Client: Which surface of the target, an Imm33-like domain-containing protein, does this minibinder cover?

Consultant: It covers a patch of strands and neighboring loops, using two helices and the loop at the start of its 70-residue chain. Every structure and binding outcome here is predicted, with nothing measured.

Client: Here is the target: MTTDQRLIANRFSVDPVPPCEGAEIGVARNVRDDLWPVNGMRHPVTDGVAGWYIWAGETLSNASDFFVPLHVRHLREWCPVVFPYLALPPGWRFLLAPGYEDVWYDGDLLRPGIE

And here is the starting binder, our first baseline: QFFFKENSTLAEKLLNLFLRFIEALGRLFKRAEREGMSPEEIEKKLEEIFEFWGEQFEKIVEEYLEKLRQ

Co-folded model of the target and the binder:
């Protein structure tokens, strides 16, 4: 876990859940297009899957290929701005833009109609 | 289960943005009370929220107006 990830977890008073660098996340290719805002939301962690879904812009697409799997270790190259937030536990989300940061808990991410 | 934005009327988009803006304000003030934020910190965060969400409202309205000009 990086120093920045520890600082973010402390700032929001959470117990950090750092992703394994070899775990996969869902990332939209448009995070490489210099688009804002950048969004992230974390679903439950499973073996080999860190739970993150990350995309850029204001629209979340329902296309089956909108998100592609990416190993966490490559995210630093694709979208470095989100890296400090990756240790936020499941149920947390963020929205980032130049001069703007919002980070909050959304319990619905942990209960997606599975009941 | 992914969060999907099925776009509809301009009015529905504006209402959704307004609700998200209000939620961001609510989160700021909950955090301010929990952490004892200084008035200067609160004012700075308010400026950031108003600037960002104001820009999102302008973008949606400008997109609508551009369609009318075509």
């Amino acid at each position: 876990m990086t120093t920045d990830q520890r600082l973010i977890a402390n700032r929001f008073s959470v117990d950090p859940v750092p992703p394994c660098e070899g775990a996969e996340i869902g990332v939209a290719r448009n995070v490489r297009d210099d688009l804002w805002p950048v969004n992230g939301m974390r679903h439950p962690v499973t073996d080999g899957v860190a739970g993150w879904y990350i995309w850029a812009g204001e629209t979340l697409s329902n296309a089956s290929d909108f998100f592609v799997p990416l190993h966490v270790r490559h995210l630093r190259e694709w979208c470095p701005v989100v890296f400090p937030y990756l240790a936020l536990p499941p149920g947390w989300r963020f929205l980032l833009a130049p001069g703007y940061e919002d980070v909050w808990y959304d319990g619905d991410l942990l209960r997606p109609g599975i009941e | 289960q992914f969060f999907f934005k099925e776009n509809s009327t301009l009015a529905e988009k504006l209402l959704n943005l307004f609700l998200r803006f209000i939620e961001a304000l609510g989160r700021l003030f909950k955090r301010a009370e929990r952490e004892g934020m200084s008035p200067e910190e609160i004012e700075k965060k308010l400026e950031e929220i108003f600037e960002f969400w104001g820009e999102q409202f302008e973008k949606i309205v400008e997109e609508y107006l551009e369609k009318l000009r075509q």

Should I prioritize a binder mutant with Phe3Glu, Arg27Lys, Ile49Leu and Gln56Asp?

Consultant: Phe3 rests on target Leu60, while Arg27 forms a salt bridge with target Asp102 and lies against Trp104. Ile49 meets target Tyr100, and Gln56 grazes target Glu58. No, deprioritize it; predicted binding falls sharply. No reliable bound arrangement emerges, and the four swaps cannot be judged separately.

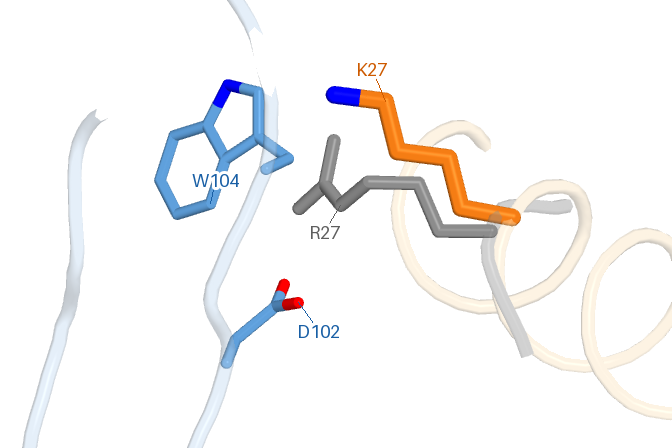
Binder swap Arg27Lys is shown with the old side chain gray, the new one orange, and target Asp102 and Trp104 blue. Each close-up shows one of several predicted models, with close polar atoms joined by dashes; the discussion ignores those that don't recur across predictions.

Client: Are Gln1Tyr and Phe52Leu likely to make the binder stickier?

Consultant: Gln1 has no lasting contact, while Phe52, on the second helix, nestles among target Pro37, Leu95, Ala97 and Tyr100. No, it is predicted to be far less sticky. Its placement becomes uncertain, possibly because leucine cannot cover that nonpolar patch as a broad ring does.

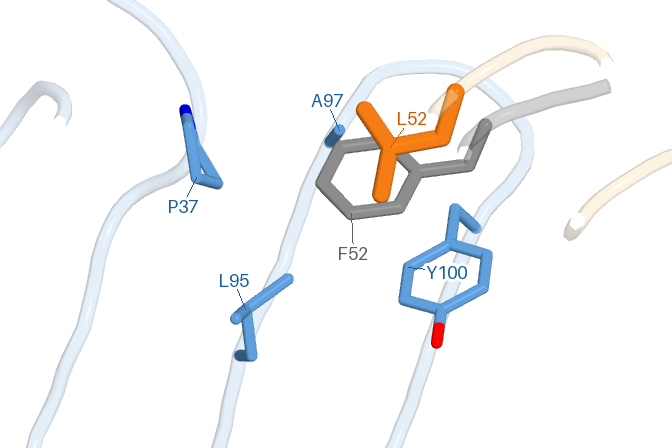
Phe52Leu is shown with target Pro37, Leu95, Ala97 and Tyr100.

Client: Are Arg27Trp and Lys59His harmful or helpful to the complex?

Consultant: Arg27, on the first helix, pairs with target Asp102, and Lys59, on the second, with target Glu58. The swaps are predicted to be very harmful. No dependable complex appears, plausibly because both salt bridges lose their positive partner.

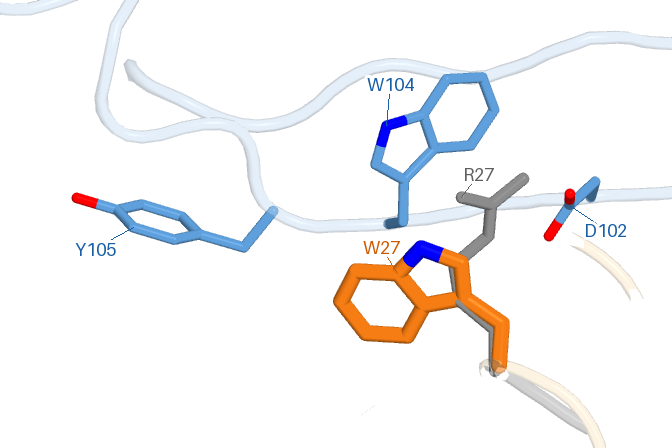
Arg27Trp is shown with target Asp102, Trp104 and Tyr105.

Client: What would you expect from Gln1Asn, Phe2Tyr, Glu48Asn and Trp53Tyr?

Consultant: Gln1 and Phe2 lack steady partners, Glu48 skims target Gly99 and Tyr100, and Trp53 leans on and hydrogen-bonds to that tyrosine. Expect stronger binding, probably; this mutant becomes the baseline. Tyr2 now lies against target Arg93 and Trp104, while target Glu58 gains a backbone hydrogen bond with binder Phe4 and a salt bridge with binder Arg20. These gains may outweigh Tyr53 only brushing target Tyr100, though no single swap can take the credit.

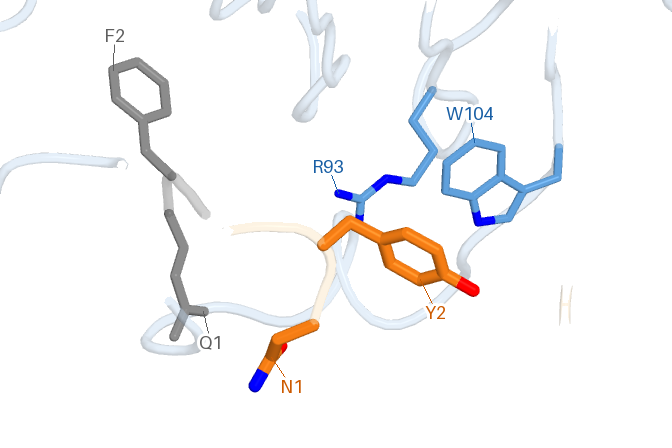
Phe2Tyr and Gln1Asn are shown with target Arg93 and Trp104.

Client: Should I prioritize Glu6Pro with Ala24Glu?

Consultant: Glu6, in the loop, touches and hydrogen-bonds to target Ser61; Ala24, on the first helix, just reaches target Tyr100 and Asp102. No, predicted binding drops steeply. The binder finds no convincing position. Proline may distort the loop, or the new glutamate may repel target Asp102.

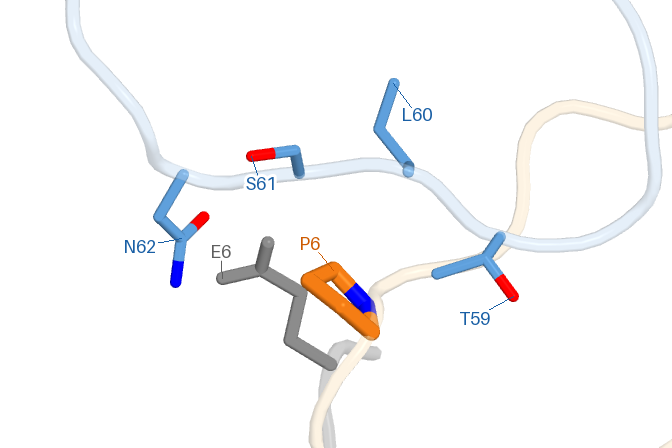
Glu6Pro is shown with target Thr59, Leu60, Ser61 and Asn62.

Client: Would Phe4Pro and Glu23Ala make it stickier?

Consultant: Phe4 makes backbone hydrogen bonds with target Glu58 and Leu60, while Glu23 has no regular partner. Yes, it is predicted to be stickier, and becomes the baseline. Pro4 keeps the bond to target Leu60, Phe3 gains target Asn39, and Asn48 now bonds to the backbone of target Gly99 and rests on Tyr100. Binder Tyr2 loses its packing. Proline may usefully stiffen the loop, but its effect is not isolated.

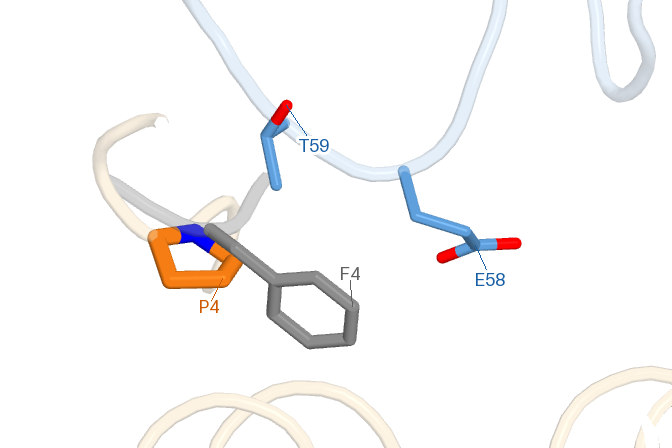
Phe4Pro is shown with target Glu58 and Thr59.

Client: Do Asn1Ala and Asn48Arg harm or help?

Consultant: Asn1 hydrogen-bonds to target Arg93 in this baseline, and Asn48, on the second helix, holds target Gly99 and Tyr100. They harm the modelled complex. Ala1 loses its bond, and Arg48 keeps the bond to target Gly99 but not the packing against Tyr100. Either loss could matter.

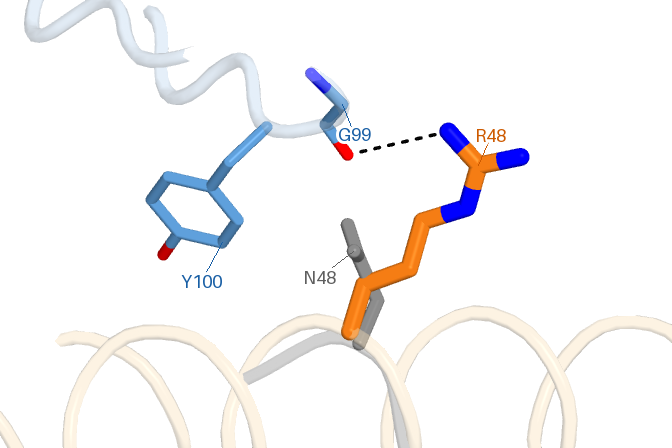
Asn48Arg is shown with target Gly99 and Tyr100.

Client: What should I expect from Glu6Asp with Asn48Glu?

Consultant: Glu6 lies against target Ser61, and Asn48 engages target Gly99 and Tyr100. Expect weaker binding. Asp6 finds a hydrogen bond to target Thr59, but Glu48 only skims its neighbors. Unlike asparagine, charged glutamate has no side-chain hydrogen to donate, which may explain the missing bond to the target backbone.

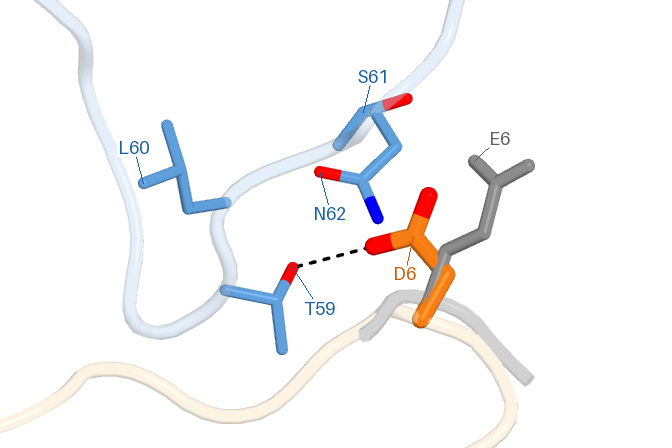
Glu6Asp is shown with target Thr59, Leu60, Ser61 and Asn62.

Client: Does Lys5Thr with Gln56Ser deserve priority?

Consultant: Lys5, in the loop, hydrogen-bonds to target Asn62; Gln56, on the second helix, brushes target Trp36, Pro37 and Glu58. Yes, predicted binding rises, and this becomes the baseline. Thr5 only grazes target Thr59, Leu60 and Asn62, as Ser56 does target Glu58. These contacts do not explain the gain.

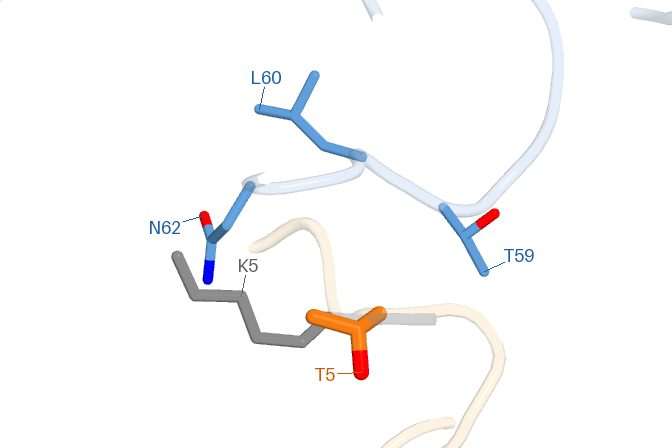
Lys5Thr is shown with target Thr59, Leu60 and Asn62.

Client: Is a mutant with Glu6Lys and Asn48His likely to be stickier?

Consultant: Glu6 now just reaches target Thr59, while Asn48 still holds target Gly99 and Tyr100. No, it is predicted to be less sticky. Lys6 remains marginal, and His48 rests on target Tyr100 without bonding to Gly99. Binder Phe3 also loses target Leu60. Asparagine may have the shape to bond and pack at once.

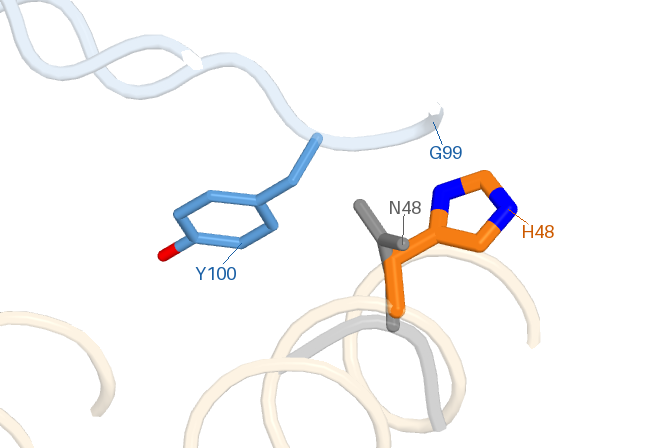
Asn48His is shown with target Gly99 and Tyr100.

Client: Are Glu6Gln, Arg27Ser, Asn48Phe and Phe52Trp harmful or helpful?

Consultant: Glu6 grazes target Thr59, Arg27 holds target Asp102 and Trp104, Asn48 bonds to target Gly99, and Phe52 covers the nonpolar patch. Very harmful, by prediction. There is no trustworthy placement to inspect. Serine cannot form the salt bridge, and the bulkier rings may crowd the area around target Tyr100.

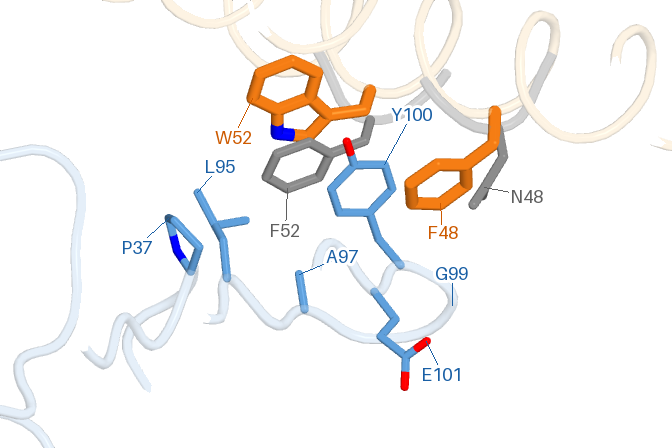
Phe52Trp and Asn48Phe are shown with target Pro37, Leu95, Ala97, Gly99 and Tyr100.

Client: What would you expect if Arg27Val and Tyr53Leu were tested?

Consultant: Arg27 spans target Asp102 and Trp104, while Tyr53 lightly touches target Leu95 and Tyr100. Expect much weaker binding. The bound arrangement is unresolved. Valine lacks arginine's reach and charge, a plausible cause, though losing the tyrosine could contribute.

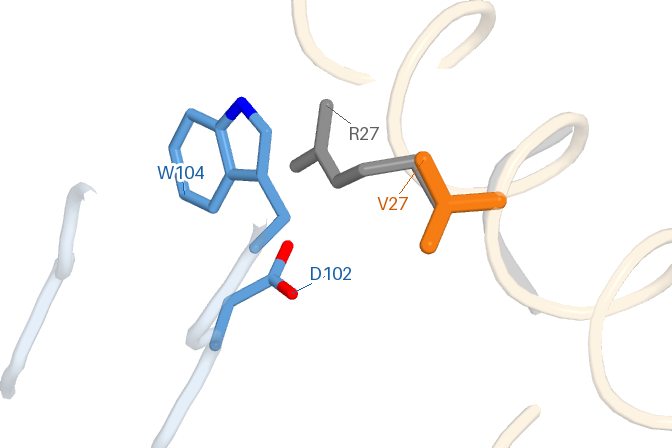
Arg27Val is shown with target Asp102 and Trp104.

Client: Should I prioritize Leu17Met with Arg20Phe?

Consultant: Both sit on the first helix, where Leu17 brushes target Glu58 and Arg20 forms a salt bridge with it. No, predicted binding falls a long way. Met17 settles against that glutamate, but Phe20 merely skims target Arg93 and Leu95, and Asn48 loses its packing with target Tyr100. The added nonpolar contact seems a poor substitute for the charge pair.

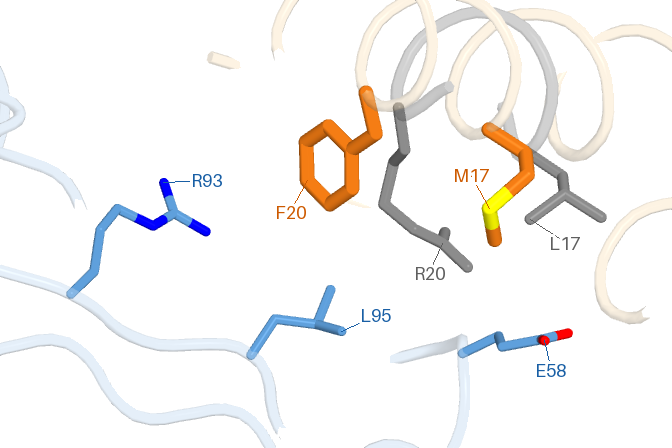
Arg20Phe and Leu17Met are shown with target Glu58, Arg93 and Leu95.

Client: Are Phe3Val and Asn48Glu likely to add stickiness?

Consultant: Phe3 sits among target Asn39, Trp55, Glu58 and Leu60, and Asn48 holds target Gly99 and Tyr100. No, expect a far less sticky binder. Val3 keeps only target Trp55 and Leu60, and Glu48 again makes only glancing contact. Binder Glu6 gains a bond to target Ser61, apparently too little to offset two weakened sites.

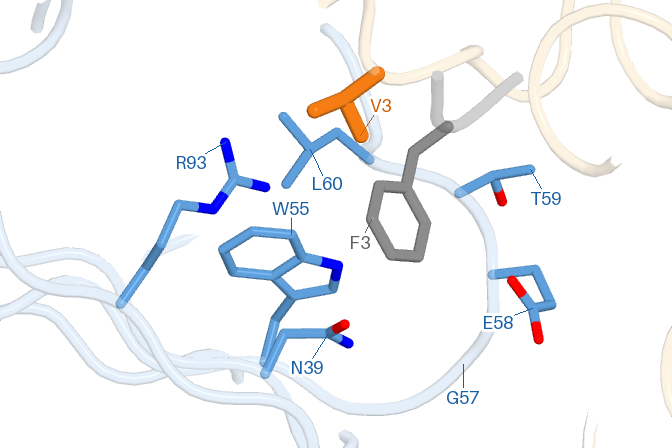
Phe3Val is shown with target Asn39, Trp55, Glu58 and Leu60.

Client: Would Phe3Ile, Arg20Lys, Arg27Lys and Tyr53Arg harm or help?

Consultant: Phe3 occupies the site by target Trp55, the arginines pair with target Glu58 and Asp102, and Tyr53 borders target Leu95 and Tyr100. The predicted harm is large. No clear docking position remains, even though both lysines keep a positive charge. Arginine's flat, hydrogen-bonding tip may matter, but the other swaps could equally be responsible.

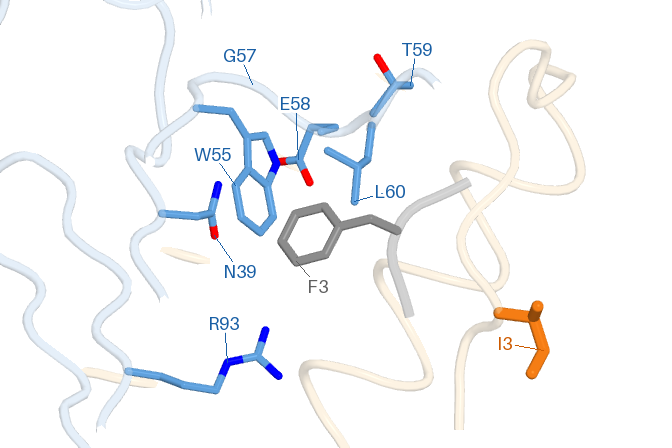
Phe3Ile is shown with target Asn39, Trp55, Glu58 and Leu60.

Client: What do you expect from Phe3Ile with Glu6Asp?

Consultant: Phe3 contacts target Asn39, Trp55, Glu58 and Leu60, and Glu6 grazes target Thr59. Expect much weaker binding. Ile3 meets target Met41, Trp55 and Leu60, Asp6 bonds to target Thr59 and the Leu60 backbone, and Asn48 loses its bond to target Gly99. A branched side chain may seat the loop differently from a ring, at a cost the new bonds do not repay.

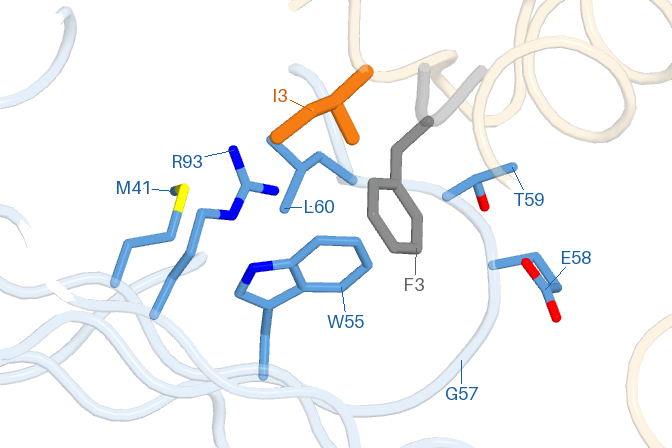
Phe3Ile is shown with target Met41, Trp55, Glu58 and Leu60.

Client: Is Arg20Asn with Phe52Leu one to prioritize?

Consultant: Arg20 pairs with target Glu58, and Phe52 covers target Pro37, Leu95, Ala97 and Tyr100. No, computed binding falls sharply. Asn20 has no steady partner, and Leu52 retains only target Tyr100. Binder Phe3 also shifts from target Asn39 and Glu58 to Met41 and Arg93. Losing the salt bridge and much of the nonpolar packing probably accounts for the drop.

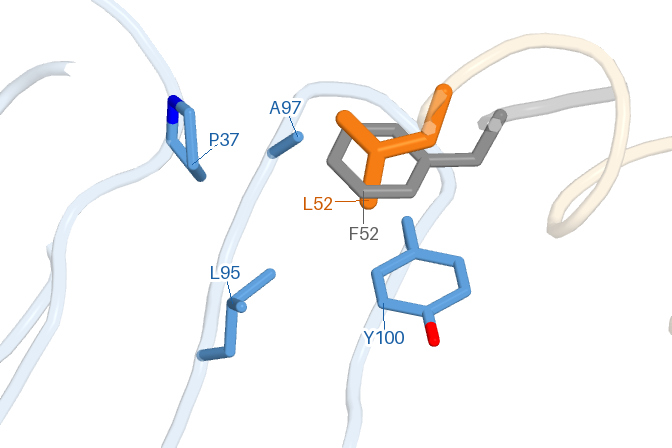
Phe52Leu is shown with target Pro37, Leu95, Ala97 and Tyr100.

Client: Might Arg27Ile and Ser56Pro make it stickier?

Consultant: Arg27 engages target Asp102 and Trp104, while Ser56 just reaches target Glu58. No, it is predicted to be much less sticky. The binder cannot be placed reliably. Isoleucine offers no charge to the aspartate, and proline may disrupt the second helix.

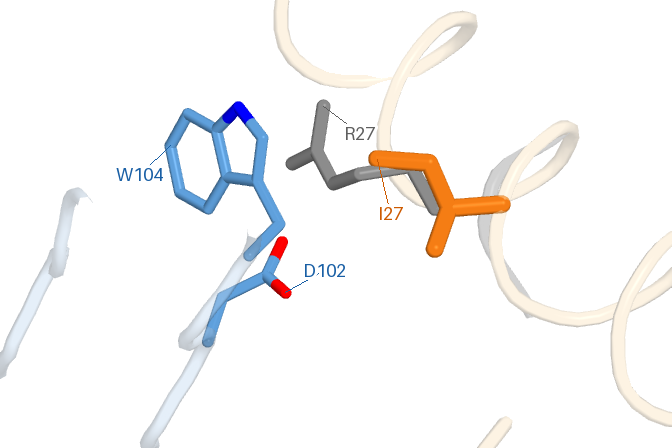
Arg27Ile is shown with target Asp102 and Trp104.

Client: Is Pro4Thr with Phe52His harmful or helpful?

Consultant: Pro4 bonds backbone to backbone with target Leu60, and Phe52 covers the nonpolar patch. Very harmful, in the prediction. Thr4 keeps that bond, but His52 holds only target Leu95 and Tyr100. Target Glu58 gains a bond from binder Ser56 and loses its packing with binder Phe3. The smaller, more polar ring probably suits the patch poorly, though a looser loop could contribute.

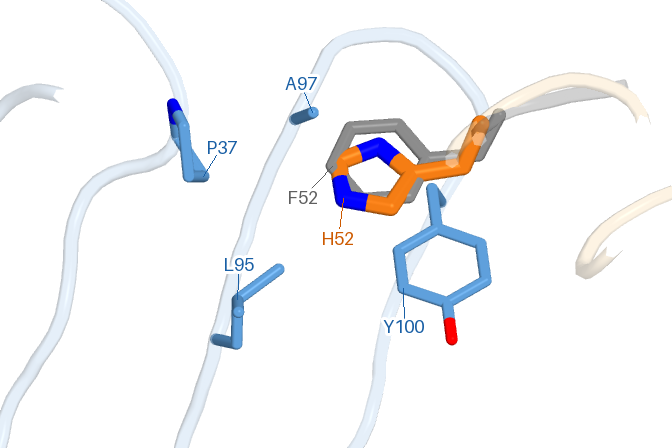
Phe52His is shown with target Pro37, Leu95, Ala97 and Tyr100.

Client: Which design comes out best overall?

Consultant: The baseline carrying Gln1Asn, Phe2Tyr, Phe4Pro, Lys5Thr, Glu23Ala, Glu48Asn, Trp53Tyr and Gln56Ser. It is predicted to bind far better than the start, with a confidently modelled interface.

Its sequence is: NYFPTENSTLAEKLLNLFLRFIAALGRLFKRAEREGMSPEEIEKKLENIFEFYGESFEKIVEEYLEKLRQ

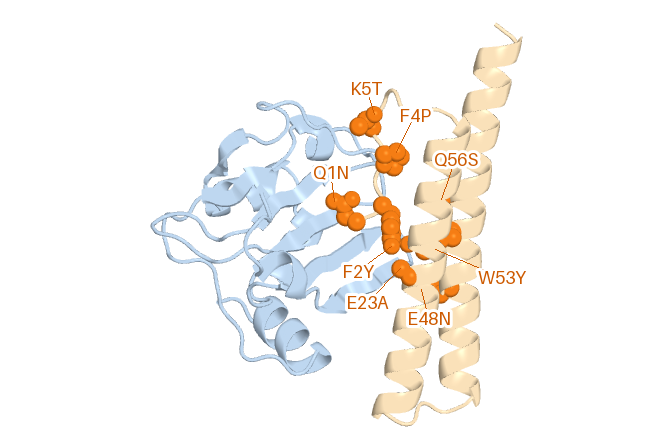
The whole final complex shows the target in pale blue and the binder in pale orange, with side chains that differ from the start as orange spheres.

Client: So what does this target want from a binder?

Consultant: The predictions favor two phenylalanine anchors: Phe3 among target Asn39, Trp55, Glu58 and Leu60, and Phe52 over target Pro37, Leu95, Ala97 and Tyr100. They also favor two long, positive side chains, with Arg20 reaching target Glu58 and Arg27 reaching target Asp102 and Trp104. In support, Pro4 offers a backbone bond to target Leu60, the small amide of Asn48 bonds to target Gly99, and both Asn48 and nonpolar Ile49 rest on target Tyr100.

They disfavor shrinking either anchor, replacing either arginine, or putting a charged or bulky residue at binder position 48. Proline depends on its location, appearing in a favored mutant at position 4 and in disfavored ones at 6 and 56. Extra loop hydrogen bonds do not appear to make up for a weakened anchor. Because every mutant combines swaps, each of these preferences remains an inference.